# Mutating a nanobody against a BlaI/MecI/CopY family regulator

The target, a BlaI/MecI/CopY family transcriptional regulator from Streptomycetaceae: MPSGLATRRRRPGTPGAEVLALLRSTRRALTARELLRSLGDDLAHSTVATVLSRMHDKGVLTRTKQGRSYAYAPVRTPRA

The starting nanobody: QVQLVETGGGSVQAGDSLTLSCAASERISYIPQVGWYRQVPGKEREPVAALNRIDDSTNYADSVEGRFTISRDNAKNTMYLRMSSLKPEDTAVYYCAAYRWRGGRWTPTYWGQGTQVTVSS

Backbone model:
């Protein structure tokens, strides 16, 4: 990195907020593993899995089985 | 942590081609978005090209579109920037970057040390 430049990271939202924002930004469903790889090493897989399960139970996300795991997507708005 | 090392910079003449390489310390196939930035002394680092596997997108700065191509070779754990039809205004230090999704957007989080590209008229 060039010296003299301060690297300022944006504050991350909660894990749920970051997951939902990423899912809304993509056009395909993502697995917990893909989400973890996007969010970085400081989150546990179990944290991501718990957030996804909770949001699915609340009707915020849909899921589709892909092999031995699920891929998640946001519930679409009525006019989409 | 991802460590990135750029190679392939050098001095060339206007109209020449040059390919930059970026080797990564972890498997590059696991990093959804990678890209290249460049910096002219006294100016801020600016984006040049980005590649995202989740939506199969590539993005280029207007100033390089049609001349530069970003790609990756997962077997060699390397990404590339192929630069053709080089112009003197392409002279800069070029940085590769790996991104994470943070704060609701893809954010360059890991950087290489940079490699100098100099294009003479």
């Amino acid at each position: 990195m060039p010296s003299g430049l301060a690297t300022r990271r944006r504050r991350p939202g909660t894990p749920g907020a970051e997951v939902l924002a990423l899912l809304r930004s993509t056009r395909r469903a993502l697995t917990a593993r893909e989400l973890l790889r996007s969010l970085g090493d400081d989150l546990a897989h179990s944290t991501v899995a718990t957030v996804l399960s909770r949001m699915h139970d609340k009707g915020v996300l849909t899921r589709t089985k892909q092999g031995r795991s699920y891929a998640y997507a946001p519930v679409r708005t009525p006019r989409a | 942590q991802v460590q990135l090392v750029e190679t392939g910079g050098g001095s060339v003449q206007a109209g020449d081609s040059l390919t930059l390489s970026c080797a990564a310390s972890e498997r590059i196939s696991y990093i959804p978005q990678v890209g290249w930035y460049r910096q002219v002394p006294g100016k801020e680092r600016e984006p040049v090209a980005a590649l995202n596997r989740i939506d199969d997108s590539t993005n280029y700065a207007d100033s390089v579109e049609g001349r530069f191509t970003i790609s990756r070779d997962n077997a060699k754990n390397t990404m590339y920037l192929r630069m053709s039809s080089l112009k003197p205004e392409d002279t800069a230090v070029y940085y590769c970057a790996a991104y994470r999704w943070r704060g609701g957007r893809w954010t360059p989080t890991y950087w290489g040390q940079g490699t100098q590209v100099t294009v003479s008229s």

The site combines target helices, bearing Glu18 to Thr26 and Glu34 to Ser38, with loops that include the arginine-rich N-terminus, Arg28, Leu30 and Leu39 to Asp42. The nanobody's CDR1 lies against target Arg37, CDR2 meets Thr26, Arg28 and Leu30, and CDR3 reaches from Arg10 and Glu18 across to Asp41.

All structures and outcomes here are computed, and none has been measured in an experiment. Each mutant is compared with the template, the best design so far. Mutations always refer to the nanobody, numbered sequentially along its chain.

## p.Tyr30Trp + p.Arg102Lys + p.Gly103Ser

Tyr30 rests against target Arg37, Arg102 grazes several target residues, and the Gly103 backbone hydrogen-bonds to target Glu18. Predicted affinity falls sharply. The model cannot place this mutant reliably, and no one mutation can be blamed.

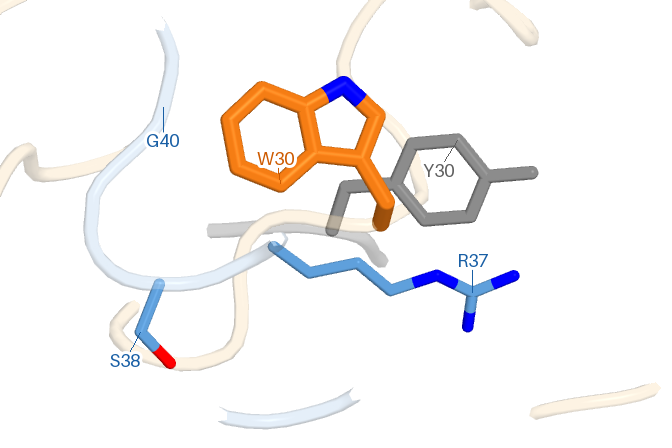
Position 30 in p.Tyr30Trp near target Arg37, Ser38 and Gly40, with the old side chain gray, the new one orange and target residues blue. Each close-up shows one of several predicted models, with close polar atoms joined by dashes; the text goes by what most predictions agree on, which may be fewer bonds.

## p.Asp55Asn

Asp55, in CDR2, has no lasting contact with the target. The mutant scores above the starting design and becomes the template. The nanobody shifts, and Asn55 settles against target Thr26. A neutral amide probably costs less than a carboxylate to bring out of water there.

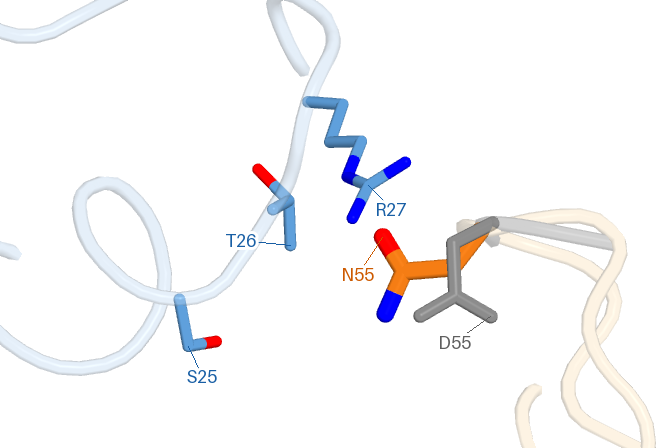
p.Asp55Asn beside target Ser25, Thr26 and Arg27.

## p.Arg53Asn

Arg53 sits near target Arg28, another positive charge. Predicted affinity holds about level, so the template stays. Asn53 makes no stable contact. In a shifted pose, nanobody Ile54 trades target Leu30 for Arg28 and Asn55 leaves Thr26, perhaps offsetting any relief from repulsion.

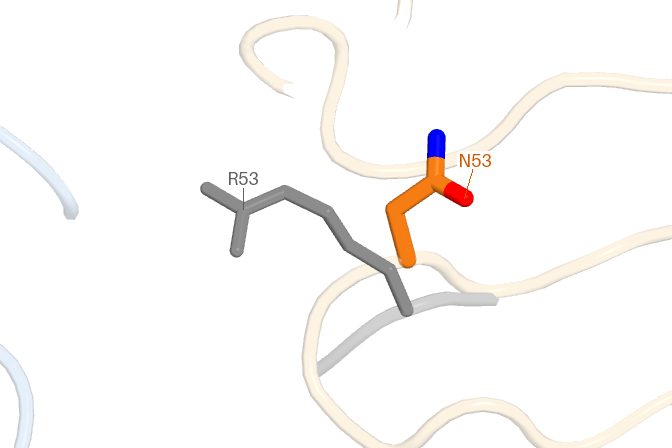
p.Arg53Asn, with the old nanobody overlaid on the new pose and no target residue near enough to draw.

## p.Gly103Val + p.Gly104Ala + p.Tyr110Leu

Both glycines hydrogen-bond to target Glu18 through their backbones, and Tyr110 hydrogen-bonds to target Asp41. This mutant scores far below the template. The Glu18 bonds survive, but Leu110 loses Asp41, and a shift in pose weakens CDR2's contacts. Either the missing hydroxyl or crowding at the former glycines could contribute.

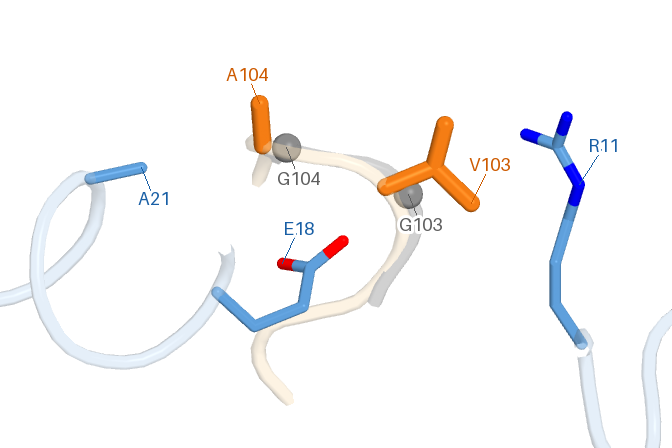
p.Gly103Val and p.Gly104Ala near target Arg11, Glu18 and Ala21, with the old nanobody overlaid on the new pose.

## p.Tyr30Pro

Tyr30 lays its ring against target Arg37. Proline here is expected to reduce affinity greatly. Pro30 only brushes Arg37 and nanobody Asn55 leaves target Thr26, although Arg100 gains a salt bridge to target Asp41. Proline's rigid backbone may distort CDR1.

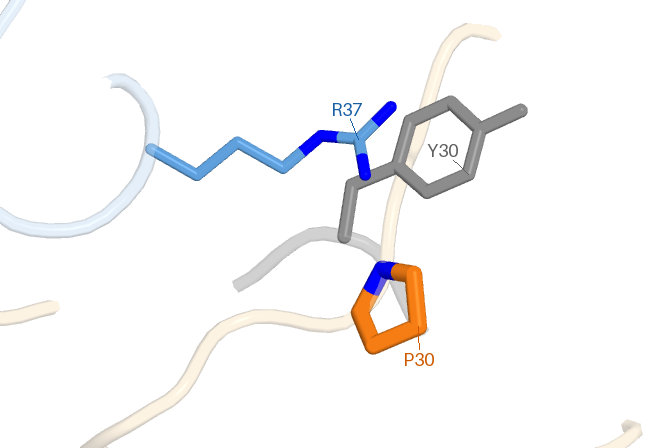
p.Tyr30Pro next to target Arg37.

## p.Arg53Lys + p.Asn55Asp + p.Trp101Leu

Arg53 is near target Arg28, and Asn55 touches Thr26. Trp101 nestles among target Glu18, Ala21, Leu22, Ser25, Ser38 and Leu39, hydrogen-bonding to Glu18 and the Ser38 backbone. Predicted affinity falls steeply, and no dependable complex emerges. Leucine probably cannot fill the indole's space, but the mutant also undoes p.Asp55Asn and alters position 53, so the cause is unresolved.

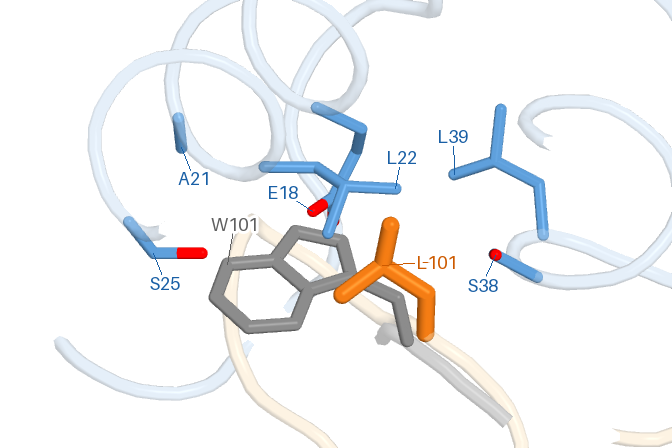
p.Trp101Leu, overlaid on the earlier pose, among target Glu18, Ala21, Leu22, Ser25, Ser38 and Leu39.

## p.Arg102Glu

In the template, Arg102 leans on target Pro12. The charge reversal scores far below it, with the binding pose left uncertain. Target Glu18 and Asp41 are nearby and may repel a glutamate, so a residue with little direct contact can still matter.

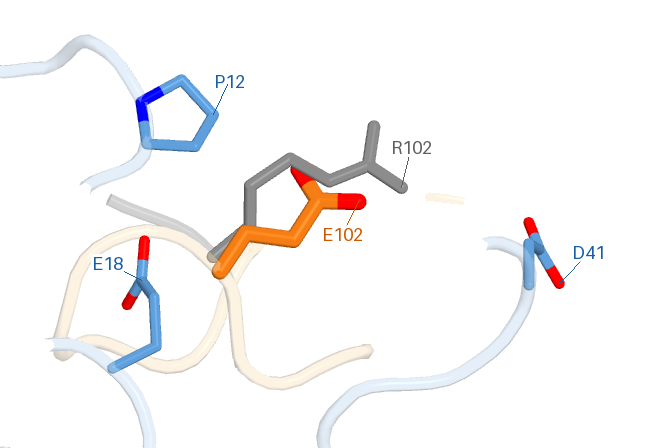
p.Arg102Glu, overlaid on the earlier pose, with target Pro12, Glu18 and Asp41.

## p.Arg53Asn + p.Gly103Asp + p.Arg105Tyr

Arg53 neighbours target Arg28, Gly103 bonds to Glu18, and Arg105 lies along Arg10 despite their shared charge. Together the mutations are expected to reduce affinity severely. Asp103 keeps the backbone bond but brings negative charge close to Glu18, Tyr105 only skims target Arg8, and the pose moves. Since p.Arg53Asn alone is neutral, the CDR3 changes are the likelier cause.

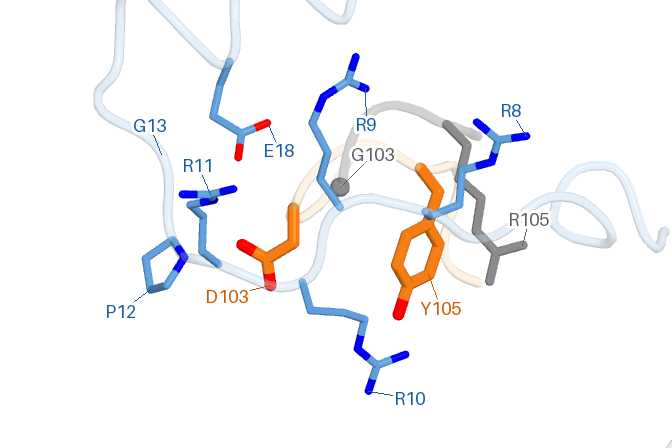
p.Gly103Asp and p.Arg105Tyr beside target Arg8 to Gly13 and Glu18.

## p.Ile54Asp + p.Arg102Leu + p.Gly103Met

Ile54 touches target Leu30 and makes a backbone hydrogen bond to Arg28, while Arg102 meets Pro12 and Gly103 bonds to Glu18. Predicted affinity falls a long way, and the model finds no convincing placement. A charge beside Leu30, the lost arginine and bulk at position 103 are all plausible causes.

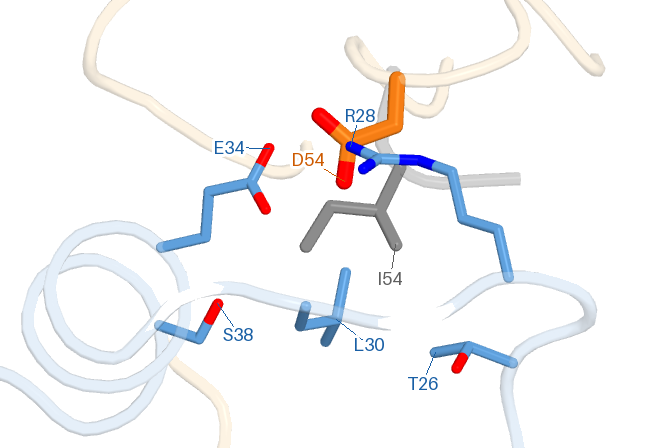
p.Ile54Asp, overlaid on the earlier pose, near target Thr26, Arg28, Leu30, Glu34 and Ser38.

## p.Ile54Pro

Ile54 engages target Leu30 with its side chain and Arg28 with its backbone. The proline mutant scores far below the template and cannot be positioned with confidence. Proline lacks a backbone NH and restricts the loop, either of which could disrupt the Arg28 bond.

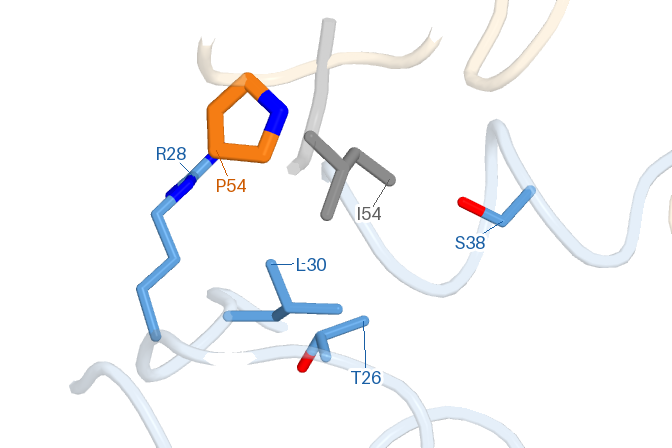
p.Ile54Pro, overlaid on the earlier pose, near target Thr26, Arg28, Leu30 and Ser38.

## p.Arg105Trp

Arg105 runs alongside target Arg10, like charge against like. Replacing it brings a large fall in predicted affinity. Trp105 loses Arg10 and makes only glancing contact with Arg8, as tyrosine does. Arginines can stack against each other, and that contact apparently outweighs the repulsion.

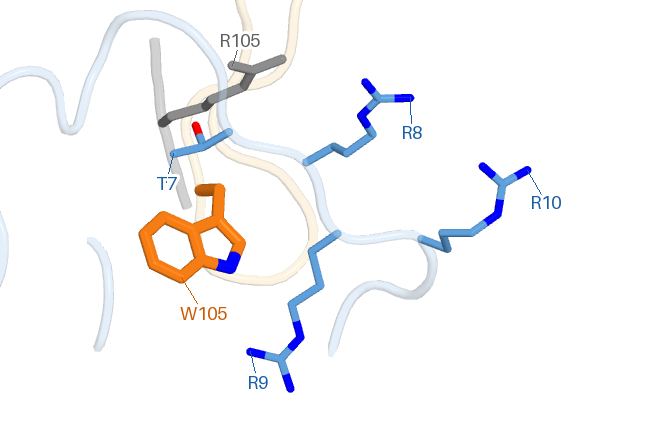
p.Arg105Trp beside target Thr7, Arg8, Arg9 and Arg10.

## p.Tyr30Val + p.Arg102Ser + p.Gly104Asp

The original residues contact target Arg37, Pro12 and Glu18, respectively. This combination is expected to reduce affinity drastically, and it yields no trustworthy pose. An aspartate near Glu18 and the loss of Arg102 may both be unfavorable, though their effects cannot be separated.

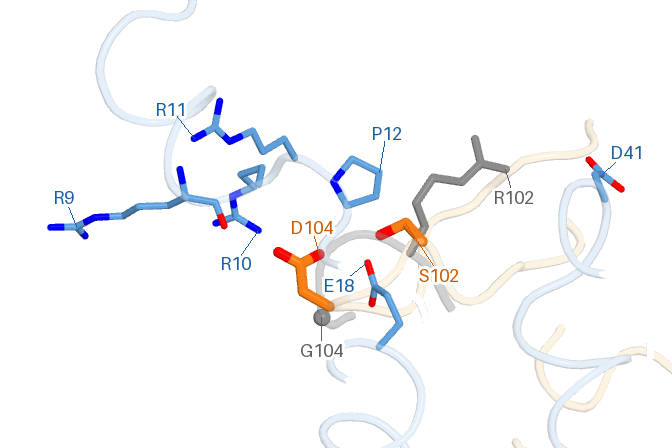
p.Arg102Ser and p.Gly104Asp, overlaid on the earlier pose, near target Arg9 to Pro12, Glu18 and Asp41.

## p.Arg100Lys

In the template, Arg100 touches only target Gly40. Predicted affinity rises, and the mutant becomes the new template. Lys100 forms a salt bridge with target Asp41, hydrogen-bonds to the Arg37 backbone and lies against Leu39 and Gly40, much as arginine does in the starting design. The slimmer lysine seems to fit this pose better, even though Asn55 leaves Thr26 and Trp101 loses its bond to the Glu18 side chain.

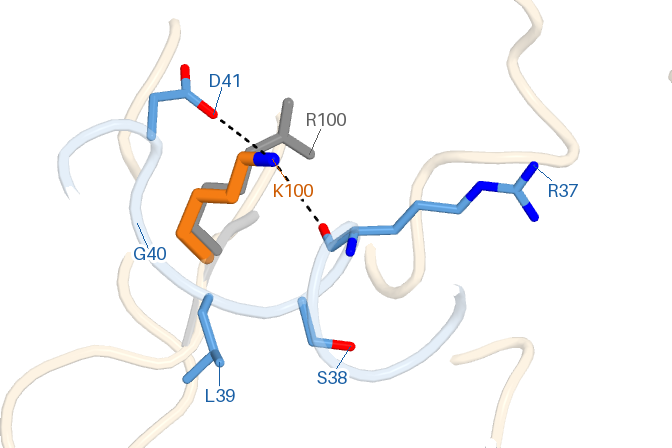
p.Arg100Lys against target Arg37 to Asp41.

## p.Tyr110Trp

Tyr110 hydrogen-bonds to target Asp41. The mutant scores below the template. Trp110 finds no steady partner and nanobody Lys100 loses its salt bridge, although Trp101 regains its bond to Glu18. The tyrosine hydroxyl may help hold Asp41 where the lysine can reach it.

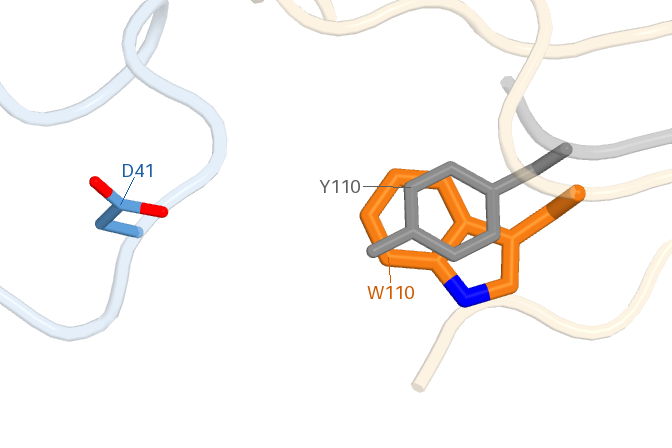
p.Tyr110Trp near target Asp41.

## p.Ile54Leu

Ile54 now rests on target Thr26 and Leu30, with its backbone bonded to Arg28. Predicted affinity is essentially unchanged, and the template is retained. Leu54 keeps all these contacts, suggesting that either branched hydrophobic side chain will serve.

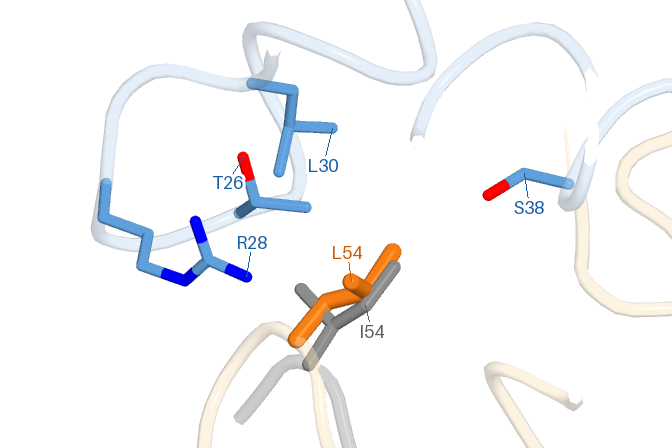
p.Ile54Leu among target Thr26, Arg28, Leu30 and Ser38.

## p.Tyr30Asp + p.Arg53Asn + p.Ile54Leu

Tyr30 contacts target Arg37, Arg53 has no steady partner in this template, and Ile54 meets Thr26, Arg28 and Leu30. The combination is expected to enhance affinity and takes over as the template.

Asp30 hardly touches Arg37, which instead forms a salt bridge with nanobody Glu26. Asn53 stays free, Leu54 adds target Glu34, and Asn55 returns to Thr26 with a hydrogen bond to its backbone. A small acidic residue at position 30 may leave Arg37 more accessible to Glu26. The other mutations are each neutral alone, but p.Tyr30Asp is never tested by itself, so the credit belongs to the set.

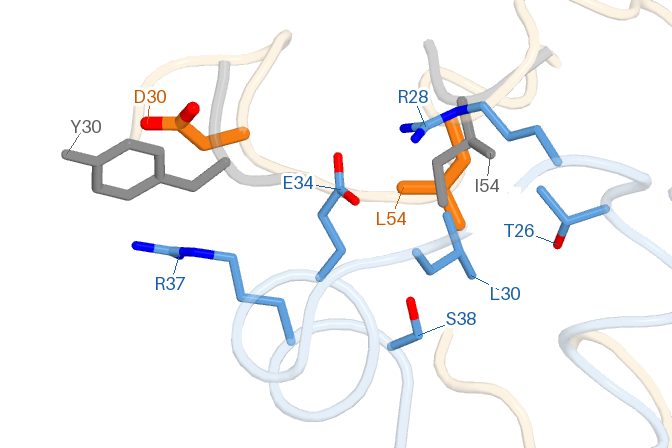
p.Ile54Leu and p.Tyr30Asp with target Thr26, Arg28, Leu30, Glu34, Arg37 and Ser38.

## p.Lys100Trp

Lys100 pairs with target Asp41, touches Leu39 and bonds to the Arg37 backbone. Predicted affinity falls, so lysine stays. Trp100 keeps the Arg37 bond and contacts Ser38 and Gly40, but cannot form the salt bridge. The pose shifts, parting nanobody Glu26 and Pro32 from Arg37 and Tyr110 from Asp41. Added bulk seems a poor substitute for charge here.

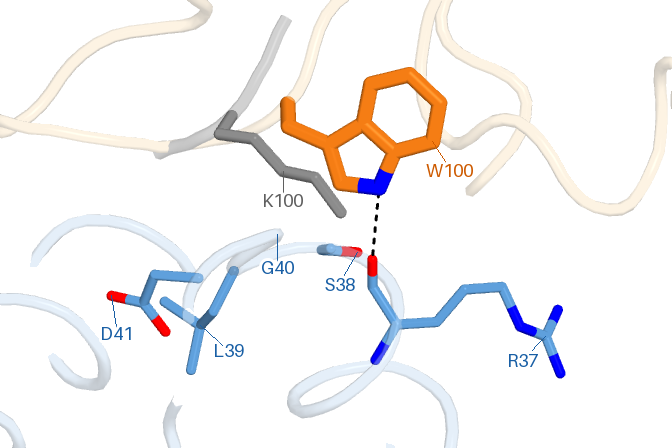
p.Lys100Trp against target Arg37 to Asp41.

## The resulting design

The best design carries p.Tyr30Asp + p.Arg53Asn + p.Ile54Leu + p.Asp55Asn + p.Arg100Lys. It scores far above the starting nanobody, and its interface is predicted with confidence.

Its sequence: QVQLVETGGGSVQAGDSLTLSCAASERISDIPQVGWYRQVPGKEREPVAALNNLNDSTNYADSVEGRFTISRDNAKNTMYLRMSSLKPEDTAVYYCAAYKWRGGRWTPTYWGQGTQVTVSS

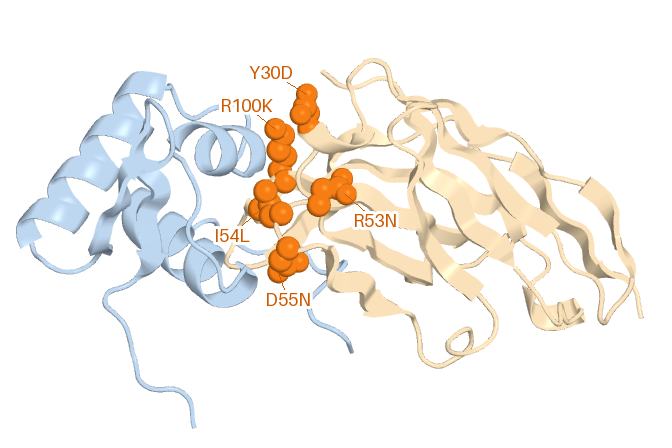
The final complex, with the target pale blue, the nanobody pale orange and the mutated side chains as orange spheres.

## What this target wants from a binder

The predictions favor a CDR3 built around Trp101, which sits between the target helices with Trp106 beside it, though neither is tested alone. Target Asp41 is best met by lysine at nanobody position 100 and tyrosine at 110. Arginine is preferred at 102, near target Pro12, and at 105, along Arg10. Glycines 103 and 104 offer their backbones to target Glu18, and every mutant replacing either scores far lower, always with other mutations present.

In CDR2, the predictions favor isoleucine or leucine at 54, against target Leu30, and asparagine over aspartate at 55, by Thr26. Position 53 tolerates asparagine. In CDR1, Glu26 and Pro32 engage target Arg37, and position 30 need not be aromatic.

The changes the predictions disfavor are proline at 30 or 54, tryptophan at 100, 105 or 110, and negative charge in the CDR3 tip near target Glu18.